A tyrosine sits on a helix of the Bacteroidota toxin RelE3, in a patch of surface that mixes hydrophobic side chains with acidic residues and lysines. That toxin is the target here, and the binder is a nanobody (VHH), followed through a ranked series of variants.

Target sequence: MTIEFDKSFAKSLDKIKNKSLYAKIEKLILELEKSDSIQDLASIKKLTGFKSYYRIRIGEYRIGLEKINENTFRFLIVAHRKDIYKLFP

Starting nanobody: QVQLVESGGGVVQPGRSLRLSCAASGFIFALRDMGWYRQAPGKQRELVARISVADGTTNYADSVKGRFTISRDNSKNTMYLQMNSLKPEDTAVYYCAARGPGADDDDYDHWGQGTQVTVSS

Backbone model:
């Protein structure tokens, strides 16, 4: 599975300044790249009312992502669970 | 296992150019700030250039500004250092490094083995 990163994702991750979160995201991405299906990830949800948008939970943080095709997802933003609904979609 | 492998070093005359490459594996290159450091014999290791993942911002040591250009290609997991107008003072071992997430500028957690650049007549 191919994972792409939007500039907005890199910017949001850098602003958080959290080494533990970064390590968890890195592990998640490596696992997803080896996987054939996004459904292998228990912490993912498809956003109701949107065709291509998903959200991943990591502790208190949420990743917003877009399905580009059956084998490619683009990470768009990471934010605290209290903030993600204001920023994503 | 993290690997950073430098290449492109060599012996050149003053005024010539070299391009260094740093091939990265074992981590998510696209999410890491990267930098080039150098160490001349008997001297402290010093920053040469760095490039941010967040907005592509570059920063250079004063001694190399206008002569050296750092760049990255995230699709190839590779960082580059274009070194133009080389001077004998640029003679050093050049290291690529990956900065720890959310760290200060000098908190690098992965280093290459280095590549020798020698500028002499």
């Amino acid at each position: 599975m191919t994972i792409e990163f939007d500039k907005s994702f890199a910017k949001s991750l850098d602003k958080i300044k959290n080494k533990s979160l970064y390590a968890k995201i890195e592990k998640l991405i490596l696992e997803l790249e080896k996987s054939d299906s996004i459904q292998d990830l228990a912490s993912i949800k498809k956003l109701t009312g949107f065709k291509s948008y998903y959200r991943i939970r990591i502790g208190e943080y949420r990743i917003g992502l877009e399905k580009i095709n059956e084998n490619t997802f683009r990470f768009l933003i990471v934010a605290h669970r209290k903030d993600i609904y204001k920023l994503f979609p | 296992q993290v690997q950073l492998v430098e290449s492109g070093g060599g012996v050149v005359q003053p005024g010539r150019s070299l391009r260094l490459s740093c091939a990265a594996s074992g981590f998510i290159f696209a999410l890491r700030d990267m930098g080039w450091y150098r160490q001349a014999p008997g001297k402290q290791r010093e920053l040469v250039a760095r490039i941010s993942v967040a907005d592509g911002t570059t920063n250079y040591a004063d001694s190399v500004k206008g002569r050296f250009t750092i760049s990255r290609d995230n699709s190839k997991n590779t960082m580059y250092l274009q070194m133009n107008s080389l001077k004998p003072e640029d003679t050093a071992v050049y290291y690529c490094a990956a900065r720890g997430p959310g760290a200060d500028d000098d908190d690098y957690d992965h280093w290459g083995q280095g590549t020798q650049v020698t500028v002499s007549s």

Numbering runs sequentially along each chain, with no antibody scheme, which makes the tyrosine target Y22. Structures and outcomes are computed, not measured. Each change in binding reflects how favorably a variant's predicted interface is rated. Every trial edits the parent, meaning the best design so far. The first parent is the starting nanobody, which cannot be placed on the target with confidence.

## Trial 1: R32P and G102Q

Binder R32 in CDR1 becomes proline, and G102 in CDR3 becomes glutamine. Neither original residue has contacts that can be trusted. Benchmarked against the parent, the double variant ranks lower for predicted binding, and both edits are dropped. Its placement is also uncertain. Introducing proline and removing glycine each restrict the backbone, so either edit could be responsible.

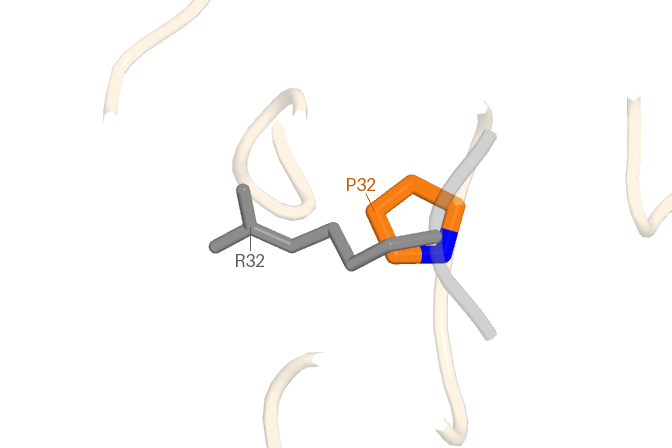
R32P with the old binder laid onto the new pose, the old side chain in gray and the new in orange; target residues, blue in these close-ups, are too distant to be drawn here. Only one of the repeated predictions is pictured each time, with dashes for its possible hydrogen bonds; only those that persist from model to model count as bonds in the text.

## Trial 2: R32K

Binder R32, still without an assignable partner, changes to lysine. With R32K in place, the binder is predicted to underperform the parent, so arginine stays. No reliable pose emerges. Since lysine keeps the positive charge, the result suggests that arginine's reach or its flat guanidinium group also matters.

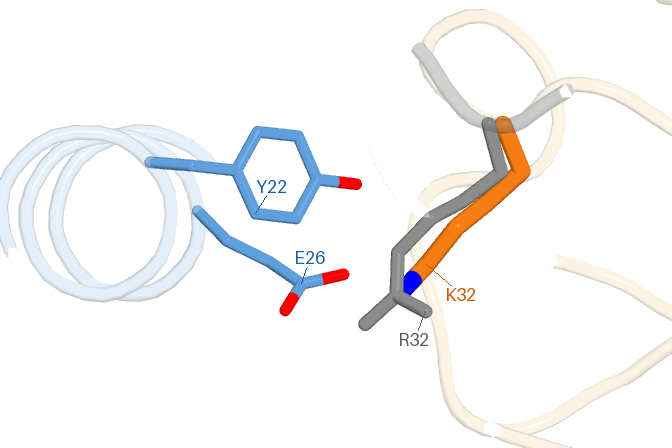
R32K, shown with target Y22 and E26.

## Trial 3: I28N

Binder I28, a branched hydrophobic residue in CDR1 whose contacts are undetermined, becomes asparagine. Judged against the parent, I28N confers diminished predicted binding and is set aside. The variant has no dependable placement either. One plausible cost is the exchange of nonpolar surface for an amide that prefers water.

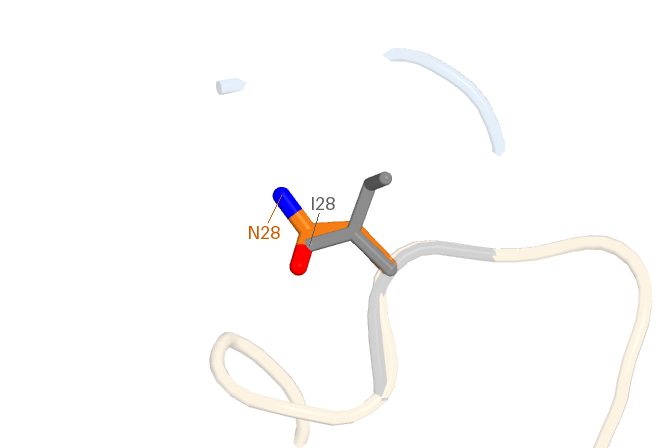
I28N with the old binder laid onto the new pose, and no target residue near enough to draw.

## Trial 4: A30T

Threonine replaces binder A30, a small CDR1 residue with no established contacts. Benchmarked against the parent, the A30T variant ranks lower for computed binding, and alanine is retained. Threonine adds a hydroxyl and a branch close to the backbone. It may be too bulky or too polar here, but the pose is too uncertain to tell.

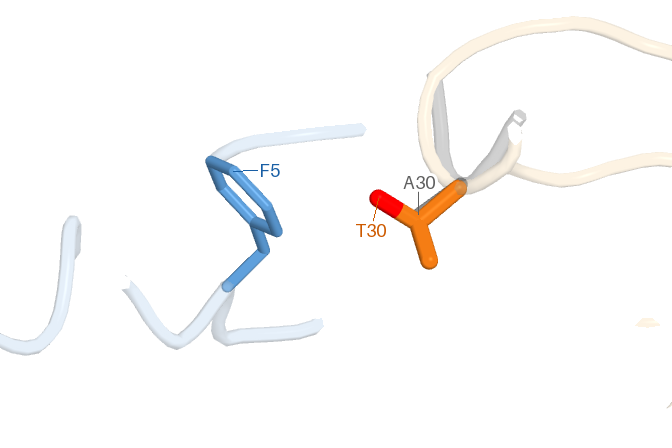
A30T beside target F5.

## Trial 5: I28E

Binder I28, its partners still unknown, becomes negatively charged glutamate. With I28E in place, the binder is expected to underperform the parent, and the edit is discarded. The complex remains unresolved. Taken with asparagine, the result hints that this position needs hydrophobic character, since a carboxylate is costly to remove from water.

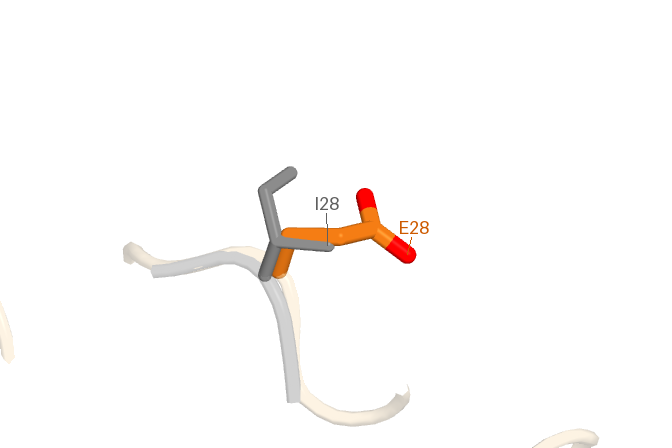
I28E with the old binder superposed on the new pose, where no target residue lies within drawing distance.

## Trial 6: R32V

Valine, short and uncharged, replaces binder R32, for which the parent offers no reliable contacts. Judged against the parent, R32V confers weaker modelled binding and is not kept. Again there is no trustworthy pose to inspect. Neither a nonpolar side chain nor another cation has matched arginine, which may mean that its charge and shape count together.

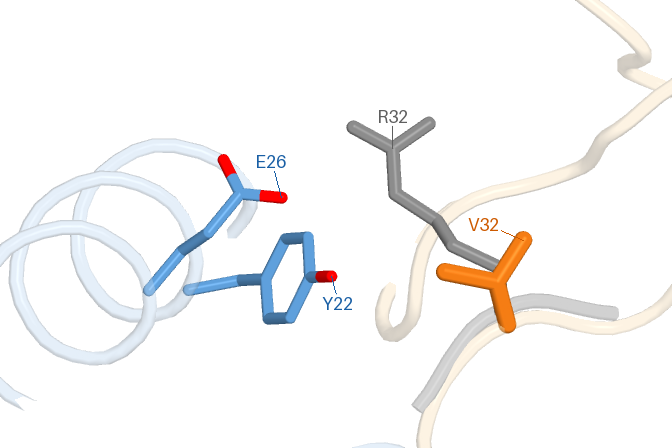
R32V, shown with target Y22 and E26.

## Trial 7: I28H

Binder I28, as yet unplaced on the target, becomes histidine. Benchmarked against the parent, the I28H variant ranks lower for predicted binding, so isoleucine remains. The docking is still doubtful. Histidine offers bulk in the form of a flat, polar ring, so size alone probably cannot stand in for an aliphatic side chain.

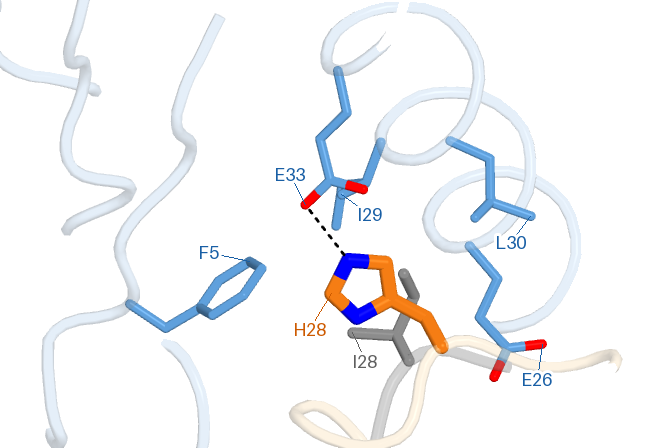
I28H among target F5, E26, I29, L30 and E33.

## Trial 8: A103D

Binder A103 in CDR3, with no known partner, changes to aspartate. With A103D in place, the binder falls behind the parent in predicted binding, and the edit is dropped. There are no dependable contacts to explain this. The next three binder residues are already aspartates, so further negative charge might disturb the loop.

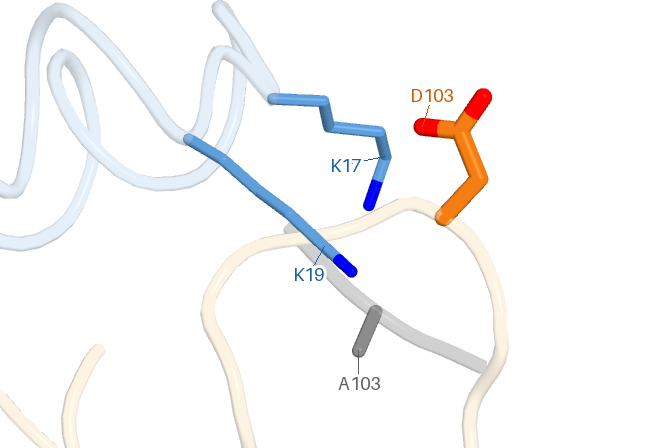
A103D, shown with target K17 and K19.

## Trial 9: V53F

In CDR2, binder V53 becomes phenylalanine. What the valine touches is unknown. Judged against the parent, V53F confers improved predicted binding, and this variant becomes the parent.

The nanobody now takes a credible pose, with F53 resting against A10 and D14, one turn apart on a target helix. Alanine's small side chain leaves room on a helix face, and a broad ring probably covers that space better than valine can.

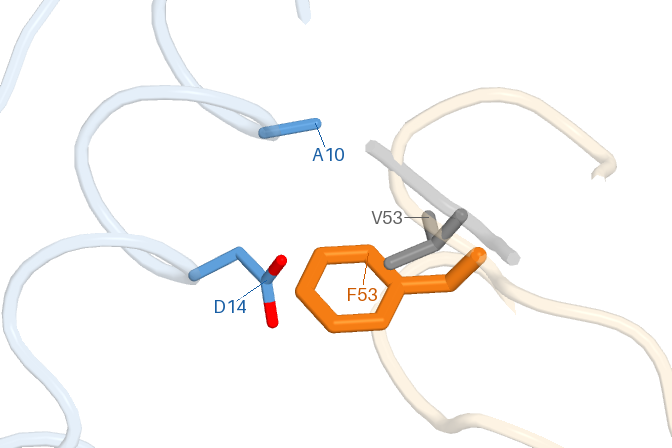
V53F next to target A10 and D14.

## Trial 10: F53R

Binder F53, lying against target A10 and D14, becomes arginine. Benchmarked against the parent, the F53R variant ranks lower for modelled binding, so phenylalanine is kept. Confidence in the pose is lost. Although arginine could in principle pair with target D14, this spot appears to favor a nonpolar ring over a complementary charge.

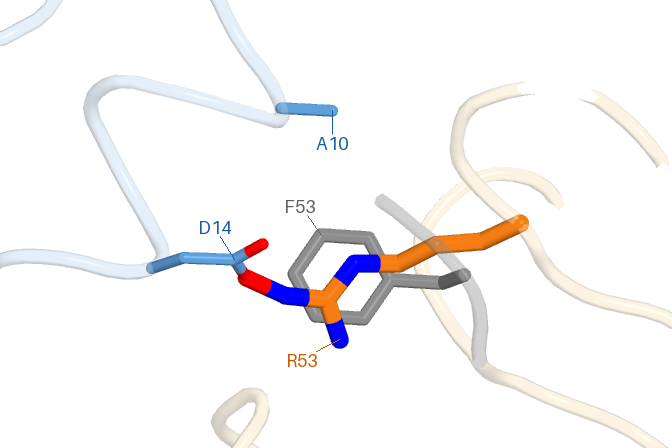
F53R, shown with target A10 and D14.

## Trial 11: G102A

Binder G102, which only grazes target K17, gains a methyl group as alanine. With G102A in place, the binder roughly matches the parent in predicted binding, and glycine is carried forward. The alanine meets target K17, N18 and K19. That extra contact brings no clear benefit, perhaps because a methyl gains little among polar side chains, or because lost backbone freedom offsets it.

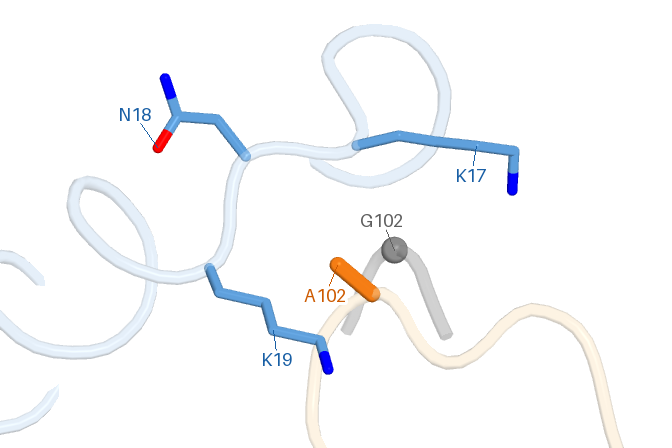
G102A alongside target K17, N18 and K19.

## Trial 12: I28Q

Glutamine replaces binder I28. In the current parent, this isoleucine nestles among target F5, E26, I29 and L30, and its backbone forms a hydrogen bond to E26. Judged against the parent, I28Q confers greatly diminished predicted binding and is rejected.

The variant can no longer be placed reliably. The largely hydrophobic surroundings of the isoleucine offer a likely reason, one that also fits asparagine, glutamate and histidine: a polar group would give up water here and find little to replace it.

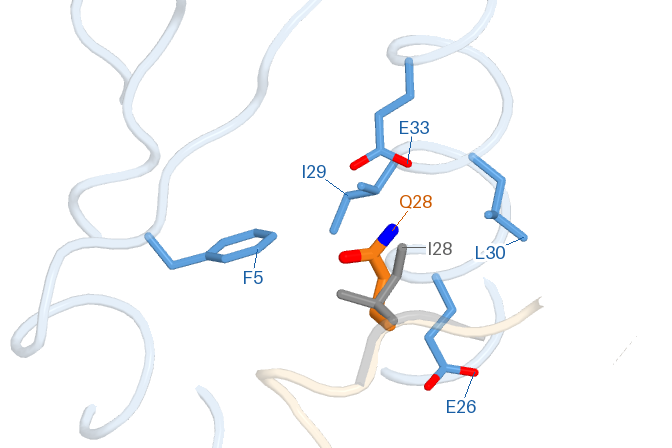
I28Q among target F5, E26, I29, L30 and E33.

## Trial 13: I28V

Binder I28, in the same patch of target F5, E26, I29 and L30, is shortened by one carbon to valine. Benchmarked against the parent, the I28V variant ranks higher for predicted binding and takes over as parent.

Valine keeps the same neighbors and the backbone hydrogen bond to target E26, while binder F53 now also reaches target L13. A smaller side chain that is still branched and hydrophobic may let the nanobody settle more comfortably against the target.

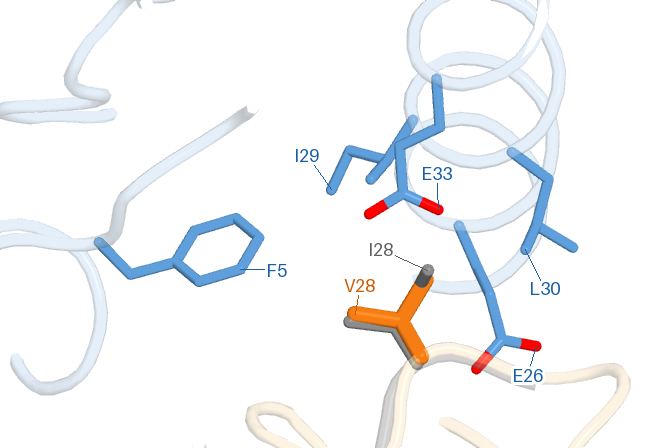
I28V, shown with target F5, E26, I29, L30 and E33.

## Trial 14: F53L

Leucine replaces binder F53, which in this parent touches target A10, L13, D14 and Y22. With F53L in place, the binder is predicted to underperform the parent by a wide margin, and the ring stays.

Leucine holds on to target A10 alone. Binder P101 gains contact with target L13, and binder G102 a backbone hydrogen bond to target D14, but these do not make up the loss. With valine, arginine and leucine all behind phenylalanine, the position seems to need a broad aromatic face as well as hydrophobicity.

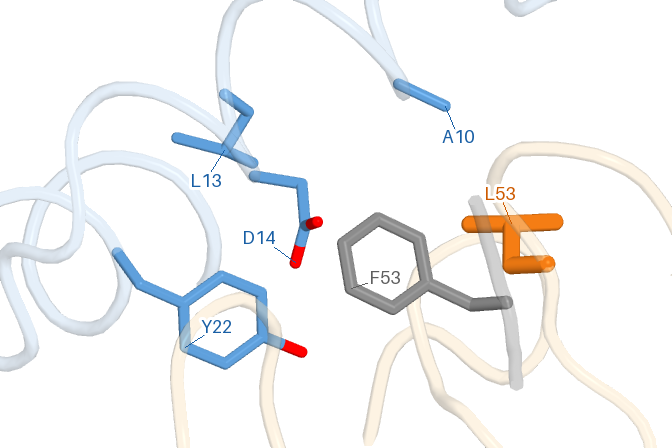
F53L with target A10, L13, D14 and Y22.

## Trial 15: A54Y

Binder A54 in CDR2, which sits against target D14, becomes tyrosine. Judged against the parent, A54Y confers diminished computed binding and is left behind.

The tyrosine touches target A10 as well as D14. Binder R32 gains a hydrogen bond to target Y22, and target L13 trades its contact with binder F53 for one with binder P101. A second large ring may crowd the stretch of helix that F53 already covers, though the contacts do not settle the cause.

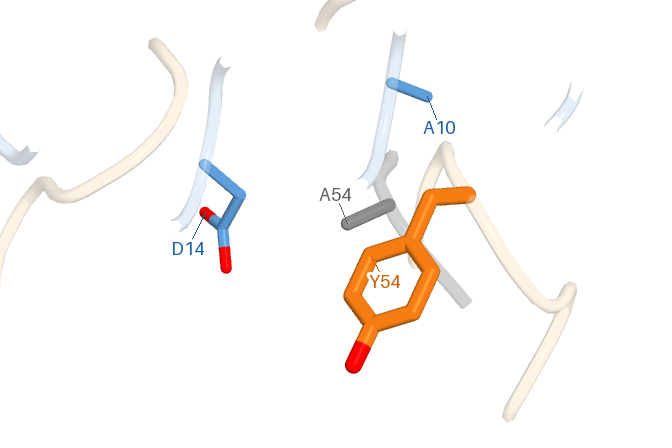
A54Y next to target A10 and D14.

## Trial 16: R32Y and P101S

Binder R32, which forms a salt bridge with target E26, becomes tyrosine. Binder P101 in CDR3, which leans on target Y22, becomes serine. Benchmarked against the parent, the double variant ranks far lower for predicted binding, and neither edit is kept.

The new tyrosine touches and hydrogen-bonds to target E26, and the serine still meets target Y22. However, the pose shifts: binder F53 leaves target L13, and binder D107 loses its salt bridge to target K19. Lost charge pairing and a looser CDR3 are both plausible causes, and this trial cannot separate the two edits.

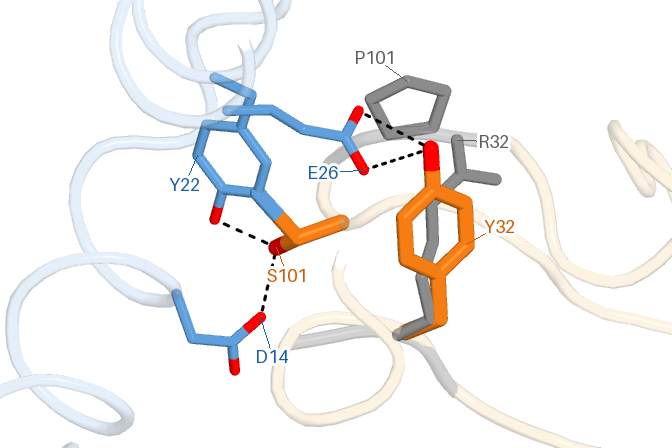
P101S and R32Y with target D14, Y22 and E26, the old binder laid onto the new pose.

## Trial 17: A54V and G100P

Binder A54, in contact with target D14, becomes valine. Binder G100 in CDR3, which has no consistent target partner, becomes proline. With both edits in place, the binder is predicted to outperform the parent by a large margin, and the pair is carried forward.

V54 spans target K11 and D14, and P100 lies against target Y22. Binder P101 picks up target L13 as binder F53 lets it go, and the backbone of binder G102 hydrogen-bonds to target D14. Valine may add surface without tyrosine's bulk, while consecutive prolines may hold CDR3 in a shape that suits the target. Neither edit is tested alone, so the credit belongs to the pair.

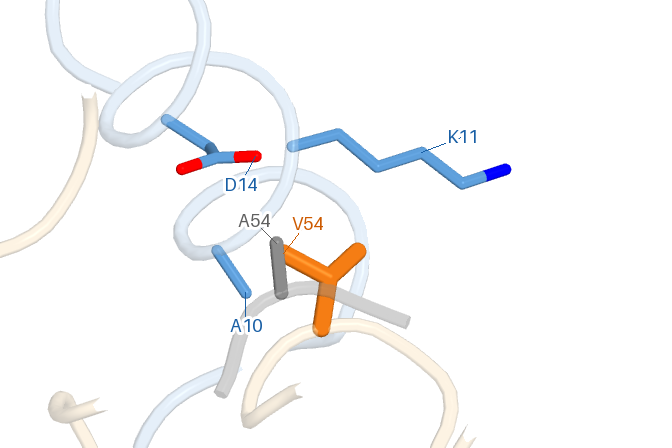
A54V with target A10, K11 and D14.

## Trial 18: R32K

Lysine again replaces binder R32, this time in a parent where the arginine has a defined salt bridge to target E26. Judged against the parent, R32K confers diminished predicted binding, so arginine is retained.

Lysine preserves the salt bridge and adds contact with target Y22, so the contacts alone do not explain the drop. Arginine can offer a carboxylate two hydrogen bonds at once, and that geometry may be why lysine trails it in both backgrounds.

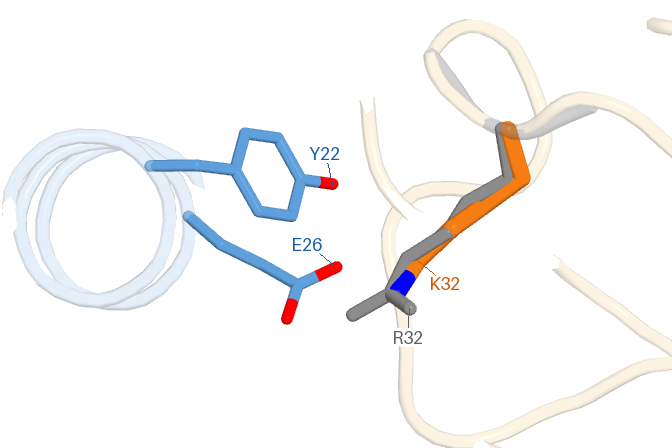
R32K beside target Y22 and E26.

## Trial 19: P101A

Binder P101, resting against target L13 and Y22, becomes alanine. Benchmarked against the parent, the P101A variant ranks far lower for predicted binding, and proline stays.

Alanine touches the same target residues. Target Y22 even gains a hydrogen bond from the backbone of binder L31, along with a hydrogen bond and close contact from binder R32. Nothing in these partners accounts for so large a loss. Proline's ring may supply a snugger fit or a stiffer loop, which would also be consistent with the variant containing P101S.

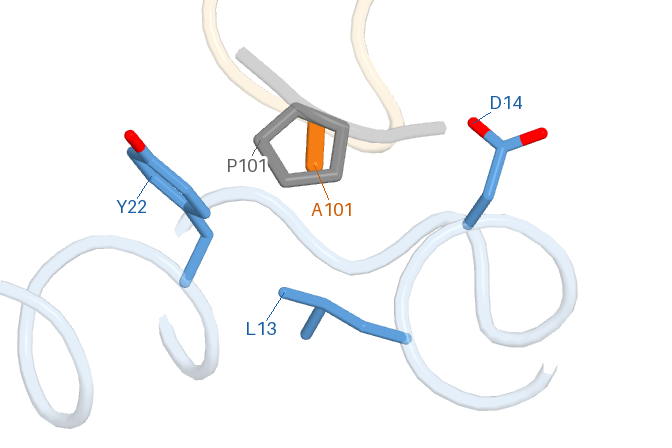
P101A with target L13, D14 and Y22.

## The resulting design

The best design overall is the variant from trial 17, which carries I28V, V53F, A54V and G100P. It ranks far above the starting nanobody for predicted binding, and its interface is modelled with confidence.

Final nanobody: QVQLVESGGGVVQPGRSLRLSCAASGFVFALRDMGWYRQAPGKQRELVARISFVDGTTNYADSVKGRFTISRDNSKNTMYLQMNSLKPEDTAVYYCAARPPGADDDDYDHWGQGTQVTVSS

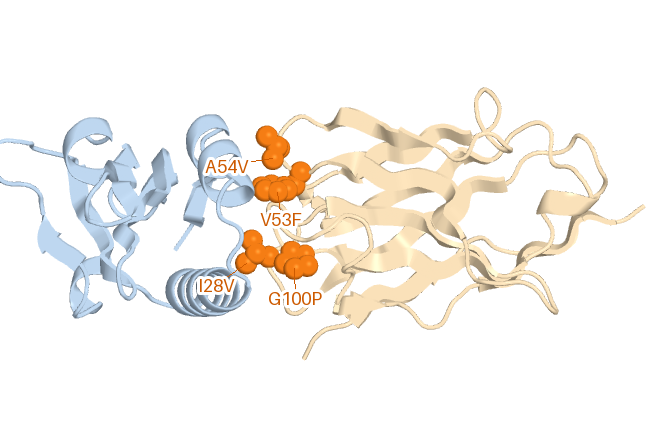
The whole final complex, with the target in pale blue, the binder in pale orange and the side chains that differ from the start as orange spheres.

## What RelE3 wants from a binder

The predictions favor closely fitted nonpolar side chains across a mostly helical site, supported by salt bridges. In CDR1, binder position 28 does best with a compact aliphatic residue, valine ahead of isoleucine, facing target F5, E26, I29 and L30. Alanine is preferred to threonine at binder position 30, next to target F5, and arginine is the favored partner for target E26 at position 32. Binder L31 touches target F5, F9, L13 and Y22, though no trial tests it.

In CDR2, the predictions favor phenylalanine at position 53, over target A10 and D14. Valine at 54, against target K11 and D14, is favored jointly with proline at 100 in CDR3. That proline and binder P101 both meet target Y22, and P101 also reaches target L13. Binder G102 bonds to target D14 through its backbone, and the untested binder D107 pairs with target K19.

The changes to avoid in the binder, as modelled, are polar or charged residues at 28, aliphatic residues or arginine at 53, a large ring at 54, another acid at 103, and replacement of R32 or P101. Extra contacts are an unreliable guide on this surface, where several variants gain them with no improvement in predicted binding.